A helical protein surface poses a mixed chemical problem. Small alanines lie among long, charged side chains, so a binder must cover nonpolar patches without burying a charge that has no partner. The target here is an HTH cro/C1-type domain-containing protein from Zavarzinia, possibly just one domain of it, and the binder is an antibody Fv. Every structure and every conclusion about binding comes from computation rather than measurement.

Target sequence: MSAARALFAVVTALAQARLEKGLTLEAVASRVGVSAQALDQWERRQVMPRLENLFGWARALGMTIRVTSGEDQ

Starting binder: VH: QVQLVQSGAEVQKPGASVKVSCKASGYDFDLHGMNWVRQATGQGLEWMGWMLPILGLVGYAQKFQGRVTLTRNTSISTAYMELTSLRSEDTAVYYCATLILYPKGRPTLREYWGQGTLVTVSS VL: DIQLTQSPSSLSASVGDSVTITCRASQGIGKLLAWYQQRPGKVPEVLIYAASTLQSGVPSRFSGSGSGTDFTLTISSLQPEDVATYYCQKRSRGPNTFGQGTRLEIK

Predicted starting complex, target first:
Amino acid sequence: MSAARALFAVVTALAQARLEKGLTLEAVASRVGVSAQALDQWERRQVMPRLENLFGWARALGMTIRVTSGEDQ
Amino acid sequence: QVQLVQSGAEVQKPGASVKVSCKASGYDFDLHGMNWVRQATGQGLEWMGWMLPILGLVGYAQKFQGRVTLTRNTSISTAYMELTSLRSEDTAVYYCATLILYPKGRPTLREYWGQGTLVTVSS
Amino acid sequence: DIQLTQSPSSLSASVGDSVTITCRASQGIGKLLAWYQQRPGKVPEVLIYAASTLQSGVPSRFSGSGSGTDFTLTISSLQPEDVATYYCQKRSRGPNTFGQGTRLEIK
């Protein structure tokens, strides 16, 4: 599994979480500290978020990104 | 264009196992979780479990823990549900379903269901 | 696991009526609730997700409201094609529990 594919899985999960919670791009982007346009581009996989923004995005949705041993998968 | 095409109806005896397949097309299979839901004749919907194909992550309903196994073959975009130690009350239509993110245009979610697979358990 | 209880279990109404179906969760689930329609002999279809967001292509006579533990589905100006069983579903990382269903018939 490539790192790019793993990142796409995270981005897909975060975008789905926003829509499932009924939150707007504007509300989530404000919590992250970016423009709504930037968040839209992330959700469309047109631009990949920088690492700090990925963690901020998860936090804005009440989610946590964790690193675990691949052996636990 | 999204399609979930399930394997055909099955008849099994009590104590046997069944494996239902769900072939996906028209979307990125690896990145979207696949749910399995069943419905006995004249009864309600019962969620069985969920699997994320890219990582093989699974979550099972407590009722089915130990009897259900969800797997996939990503090279052919196919998900599988195996149910063991079958009983007559397992007679039901089994569905796969997935929630898809459409990133083009306005981002939206849409849920797609397979056509269902009747599993009959009879002595 | 969180239980979902729908009310009523069944109802009968006339074309043009407004009907309301409720779903109660045993614990708070925010707005993580969907409503489904299953017409006789058909697969279930989503009507509403995120408690109140109408799925694309669903007629505007369907609406959803609520958050936390109490949710409602309202069908205004009931049509003959609305004969179906309606389900609520908790929509989080598993378990995605369904309510027991509400059967709607037209008089």

Heavy-chain residues carry the prefix H:, light-chain residues L:, and target residues none; numbering runs sequentially along each chain. Each mutant is built on the best design so far, called the template.

At the start, H:D28 and H:D30 form salt bridges with R5, while CDR-H2 covers the target's amino terminus. CDR-H3 lies against A15, Q16, L19 and E20 and reaches R44. The light chain meets E20 and K21.

With L:K31D and L:R93F in place, the binder appears, in prediction, to underperform the template by a wide margin. In CDR-L1, L:K31 only grazes E20 and K21, and in CDR-L3, L:R93 has no stable partner. An aspartate near E20 could be repelled, but the mutant has no reliable pose in which to check this, and neither substitution can be singled out.

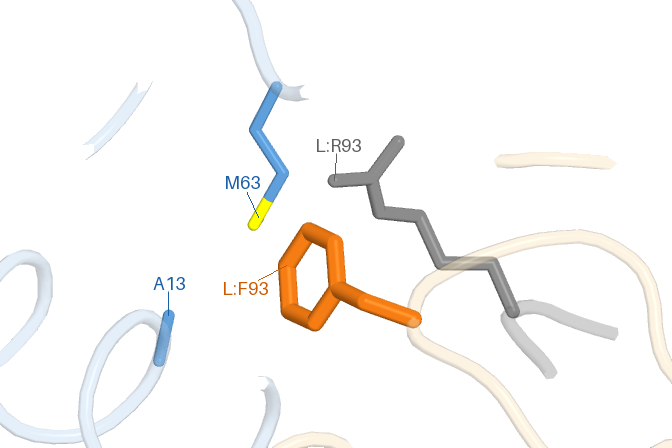
L:R93F near A13 and M63, with the old side chain gray, the new one orange and target residues blue. These views use one predicted model apiece and draw its polar contacts as dashes; the text follows the consensus of the predictions, so the two can differ.

H:L31Y with H:P103F makes the binder bind worse in the model. In CDR-H1, the tyrosine keeps the leucine's contacts with R5, F8 and A9 and adds T12. In CDR-H3, the phenylalanine retains proline's packing on R44, adding E43 and a backbone hydrogen bond to R44. However, H:D28 loses its salt bridge with R5. The larger rings may gain contact at the cost of disturbing their neighbors.

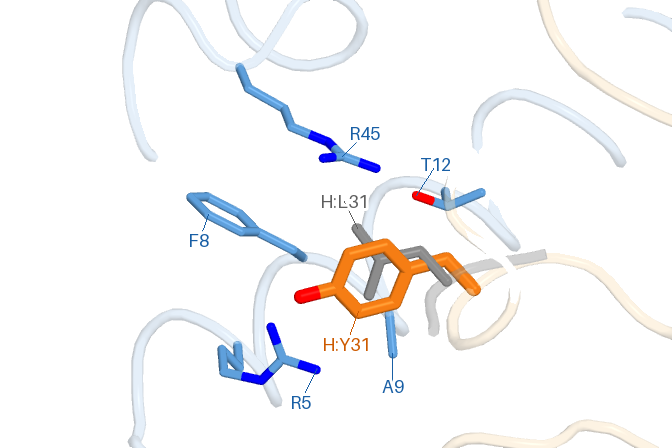
H:L31Y beside R5, F8, A9 and T12.

The mutant with H:K104A and L:R91I is a weaker predicted hit than the template. Neither lysine nor alanine at H:104 holds on to the target. L:R91, by contrast, forms a salt bridge with E20, which isoleucine scarcely reaches. Leaving that carboxylate without its partner is the likelier cause.

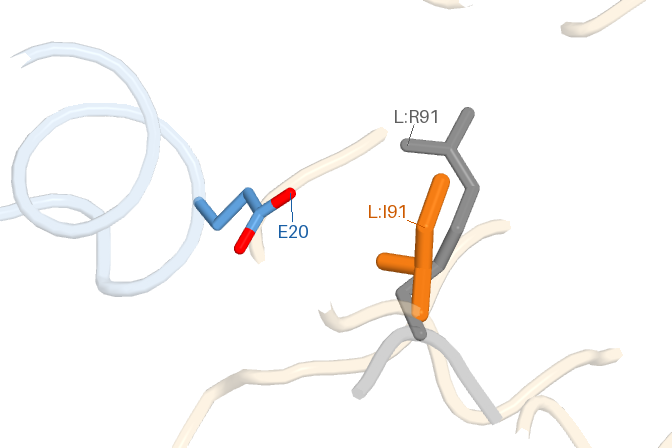
L:R91I beside E20.

With H:L31I and H:P103T in place, predicted binding is stronger than for the template. Isoleucine stays on F8 and A9 but releases R5, and H:L52 takes over from H:I54 on A9. Threonine preserves the packing on R44 and adds a backbone hydrogen bond to it. Phenylalanine also made that bond, so it cannot be the whole explanation; compact side chains may simply fit better. Both substitutions enter the template.

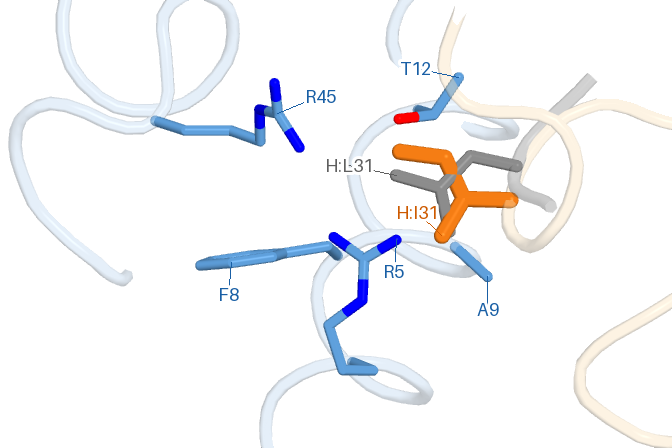
H:L31I beside R5, F8 and A9.

The expectation from modelling is that H:L99T with H:L109D greatly weakens binding. In the template, H:L99 packs against E20 and hydrogen-bonds to Q16 through its backbone, while H:L109 covers Q16 and L19. No dependable pose emerges for the mutant. Plausibly, polar replacements strip the nonpolar cover from this helix, and aspartate also brings negative charge near E20.

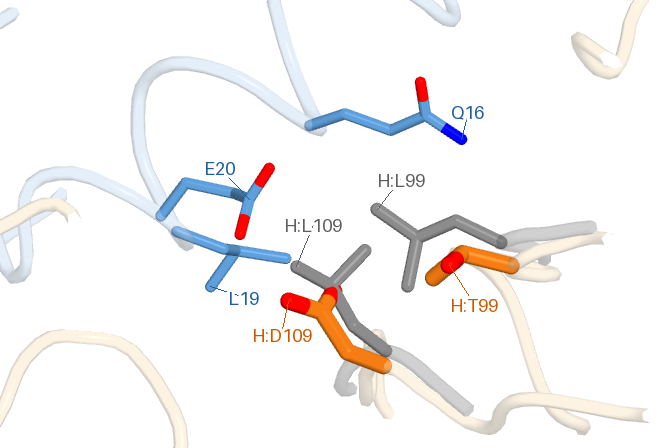
H:L109D and H:L99T near Q16, L19 and E20, with the mutant laid onto the template's pose.

Carrying H:I54M and H:L99V, the binder forms a predicted interaction that about matches the template's. In CDR-H2, the flexible methionine extends contact from R5 to M1, A6 and A9, although H:L52 leaves A9. The shorter valine keeps the backbone bond to Q16 but loses E20. Gains and losses may cancel, and the template stands.

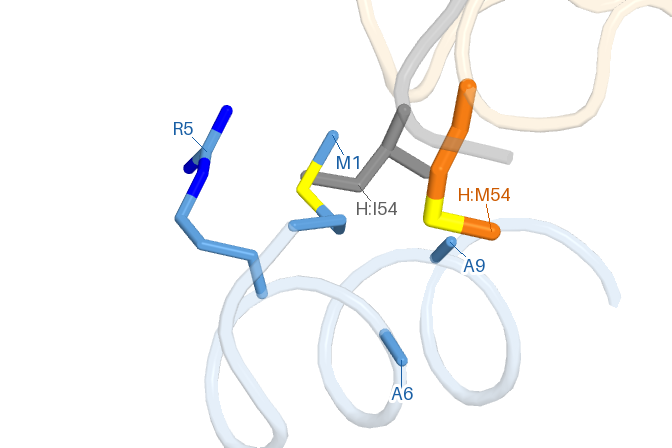
H:I54M among M1, R5, A6 and A9.

With H:G105D and L:L32G in place, the modelled binder appears roughly to match the template. H:105 bonds to R44 through its backbone either way, and the aspartate forms no salt bridge. Glycine at L:32 gives up nearly all of leucine's packing on E20 and K21, which suggests that this packing is dispensable.

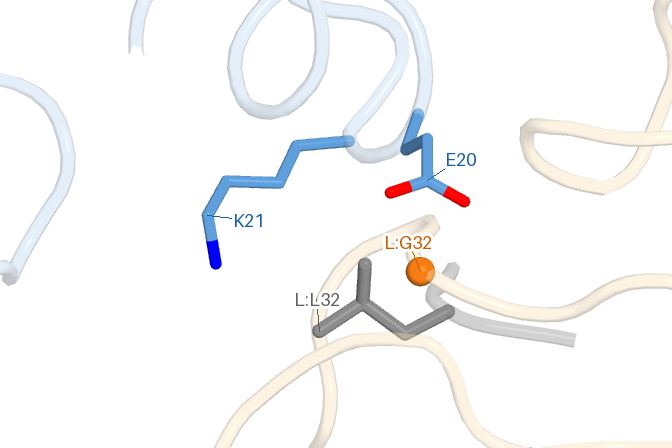
L:L32G beside E20 and K21.

H:P107L with L:L32S makes the binder bind better, by prediction. The CDR-H3 proline merely brushes R18, L19, E43 and R44, whereas leucine settles against E43 and R44, whose side chains have nonpolar stems despite their charged tips. Serine retreats from E20 and K21. Elsewhere, H:I54 gains A6 and H:L99 packs against Q16. The new leucine is the more obvious contributor, though it is not tested alone, and both substitutions are carried forward.

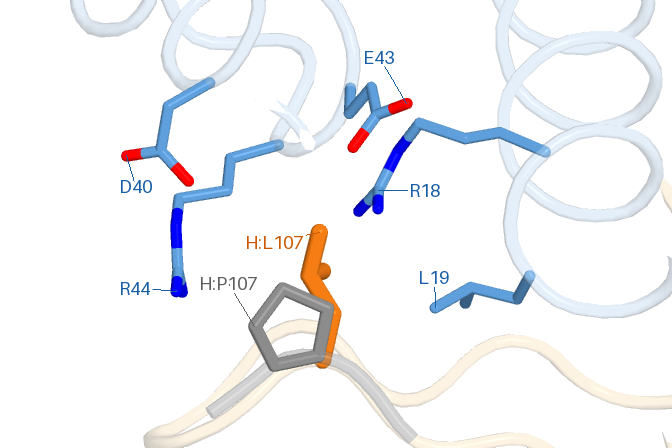
H:P107L near R18, L19, E43 and R44.

The mutant with H:L101Q and L:S32N comes out as a weaker computed hit than the template. In CDR-H3, glutamine trades leucine's packing on T12 and A15 for hydrogen bonds to R45 and the T12 backbone. Asparagine makes firmer contact with K21, but packing on A6, A9 and R44 is lost elsewhere. A polar group must shed water to bind, and the new bonds may not repay that cost.

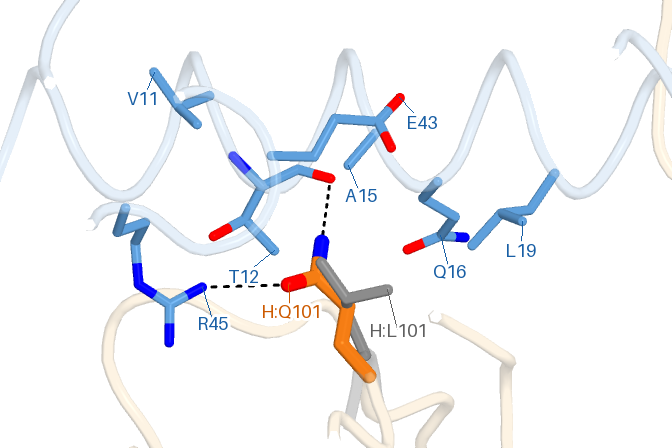
H:L101Q near T12, A15 and R45.

With H:L52M and H:I54F in place, modelled binding is about the same as for the template. Methionine covers A9 as leucine does, and phenylalanine keeps R5 and A6 while dropping M1. This edge of the site seems to accept various nonpolar shapes. Neither substitution is kept.

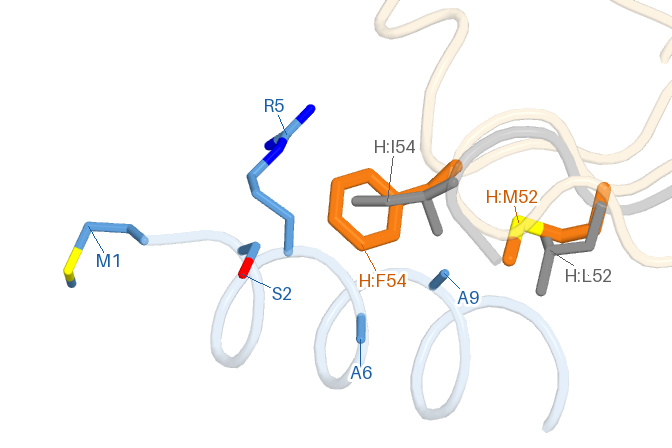
H:I54F and H:L52M near M1, R5, A6 and A9.

The prediction is that H:I31P with H:L101Y weakens binding severely. Proline retains A9 but loses F8, and its ring may constrain CDR-H1. Tyrosine spreads beyond T12 and A15 to Q16, L19 and E43, hydrogen-bonding to the E43 backbone. Meanwhile H:L52 leaves A9, H:I54 shifts from A6 to A9, and H:L99 stops packing on Q16. The ring may be wedging the surfaces apart, though the proline could be equally responsible.

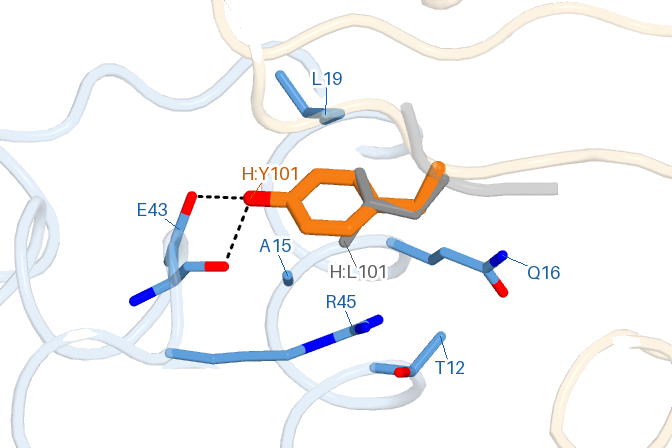
H:L101Y among T12, A15, Q16, L19 and E43.

Carrying H:I31L and H:L52R, the binder forms a computed interaction comparable to the template's, so the template stays. The restored leucine regains R5 alongside F8 and A9. Arginine abandons A9 and only skims A13, but H:I54 steps in on A9, which may cushion the loss. Either leucine or isoleucine seems workable at H:31.

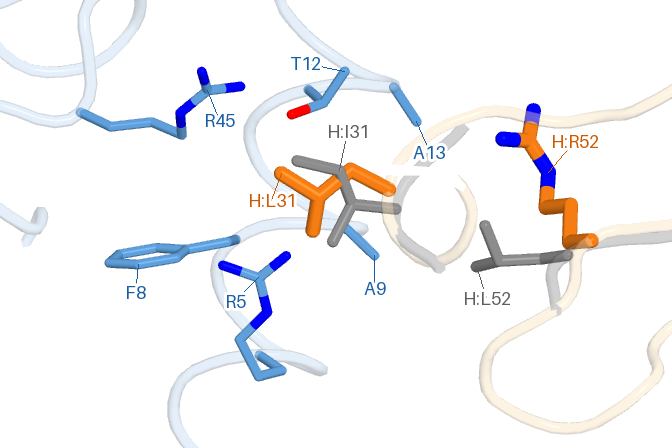
H:I31L and H:L52R near R5, F8, A9 and A13.

With H:G105Y and H:L109M in place, the binder appears in the model to keep level with the template. Tyrosine preserves the backbone bond to R44, as aspartate did, so the side chain seems to matter little there. Methionine adds E20 to leucine's contacts with Q16 and L19, while H:L107 exchanges R44 for L19. Neither substitution is retained.

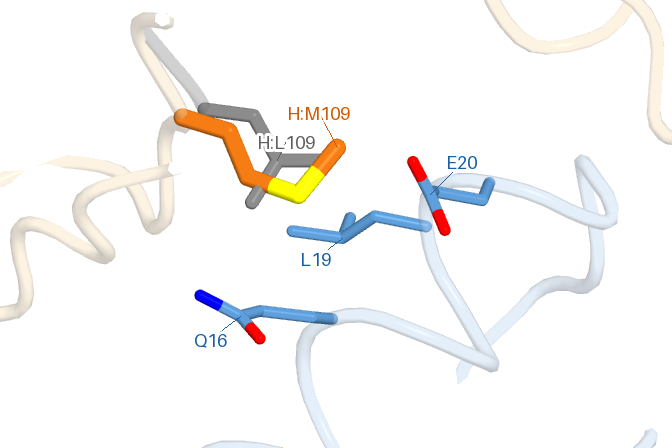
H:L109M against Q16, L19 and E20.

H:L109I with L:R93F gives the binder better predicted binding. Isoleucine keeps L19 but lets go of Q16. Where arginine had no lasting contact, phenylalanine lies against A13, A17 and M63, a nonpolar patch well suited to a flat ring. This new packing probably drives the gain, although the two changes are not separated. It also shifts suspicion for the first mutant's result toward L:K31D, bearing in mind that the template has since changed. Both substitutions join the template.

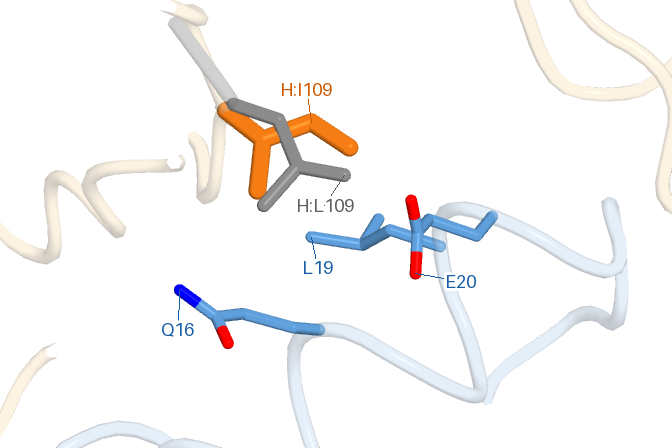
H:L109I beside Q16, L19 and E20.

The mutant with H:T108I and L:A50V is predicted to be a weaker hit than the template. Threonine at H:108 hardly touches L19, and isoleucine finds no steady partner. In CDR-L2, valine extends alanine's contact from E20 to G22, but H:L99 loses its packing on Q16 and E20, and H:L101 loses A15. The added bulk may lift CDR-H3 off the helix.

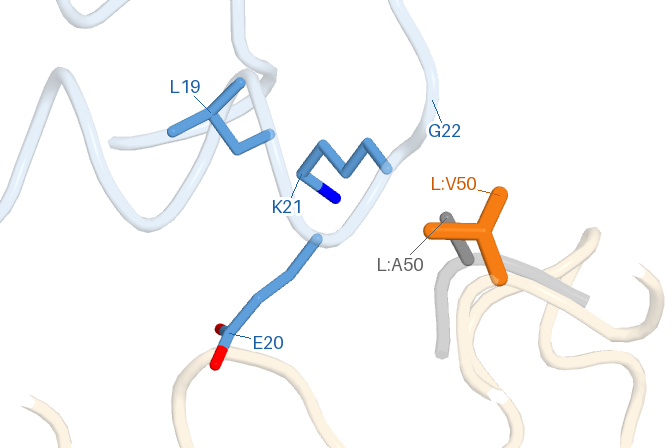
L:A50V near E20, K21 and G22.

The best design overall carries H:L31I, H:P103T, H:P107L, H:L109I, L:L32S and L:R93F. It has a confidently modelled interface and is predicted to bind far better than the starting antibody.

Final binder: VH: QVQLVQSGAEVQKPGASVKVSCKASGYDFDIHGMNWVRQATGQGLEWMGWMLPILGLVGYAQKFQGRVTLTRNTSISTAYMELTSLRSEDTAVYYCATLILYTKGRLTIREYWGQGTLVTVSS VL: DIQLTQSPSSLSASVGDSVTITCRASQGIGKSLAWYQQRPGKVPEVLIYAASTLQSGVPSRFSGSGSGTDFTLTISSLQPEDVATYYCQKRSFGPNTFGQGTRLEIK

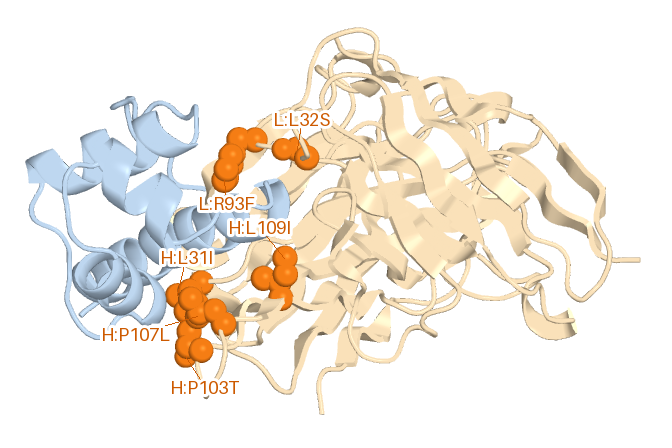
The final complex, with the target pale blue, the binder pale orange and side chains that differ from the start as orange spheres.

For this target, the predictions favor a nonpolar core flanked by paired charges: aspartates at H:28 and H:30 for R5, and arginine at L:91 for E20. Between them, they favor medium aliphatic side chains at H:31 on F8 and A9, H:99 on Q16 and E20, H:101 on T12 and A15, and H:109 on L19. Leucine at H:107 suits the stems of E43 and R44, and phenylalanine at L:93 suits A13, A17 and M63. R44 also takes backbone hydrogen bonds from H:103, where threonine is favored, and from the permissive H:105. H:52 and H:54 tolerate variety, and L:32 can be small.

Because substitutions come in pairs, the warnings are provisional. The models argue against aspartate near E20, removing that residue's arginine partner, polar replacements for the core leucines, rings at H:31 or H:101, and added bulk at L:50 or H:108. Extra contacts are a poor guide when they come at the expense of those already in place.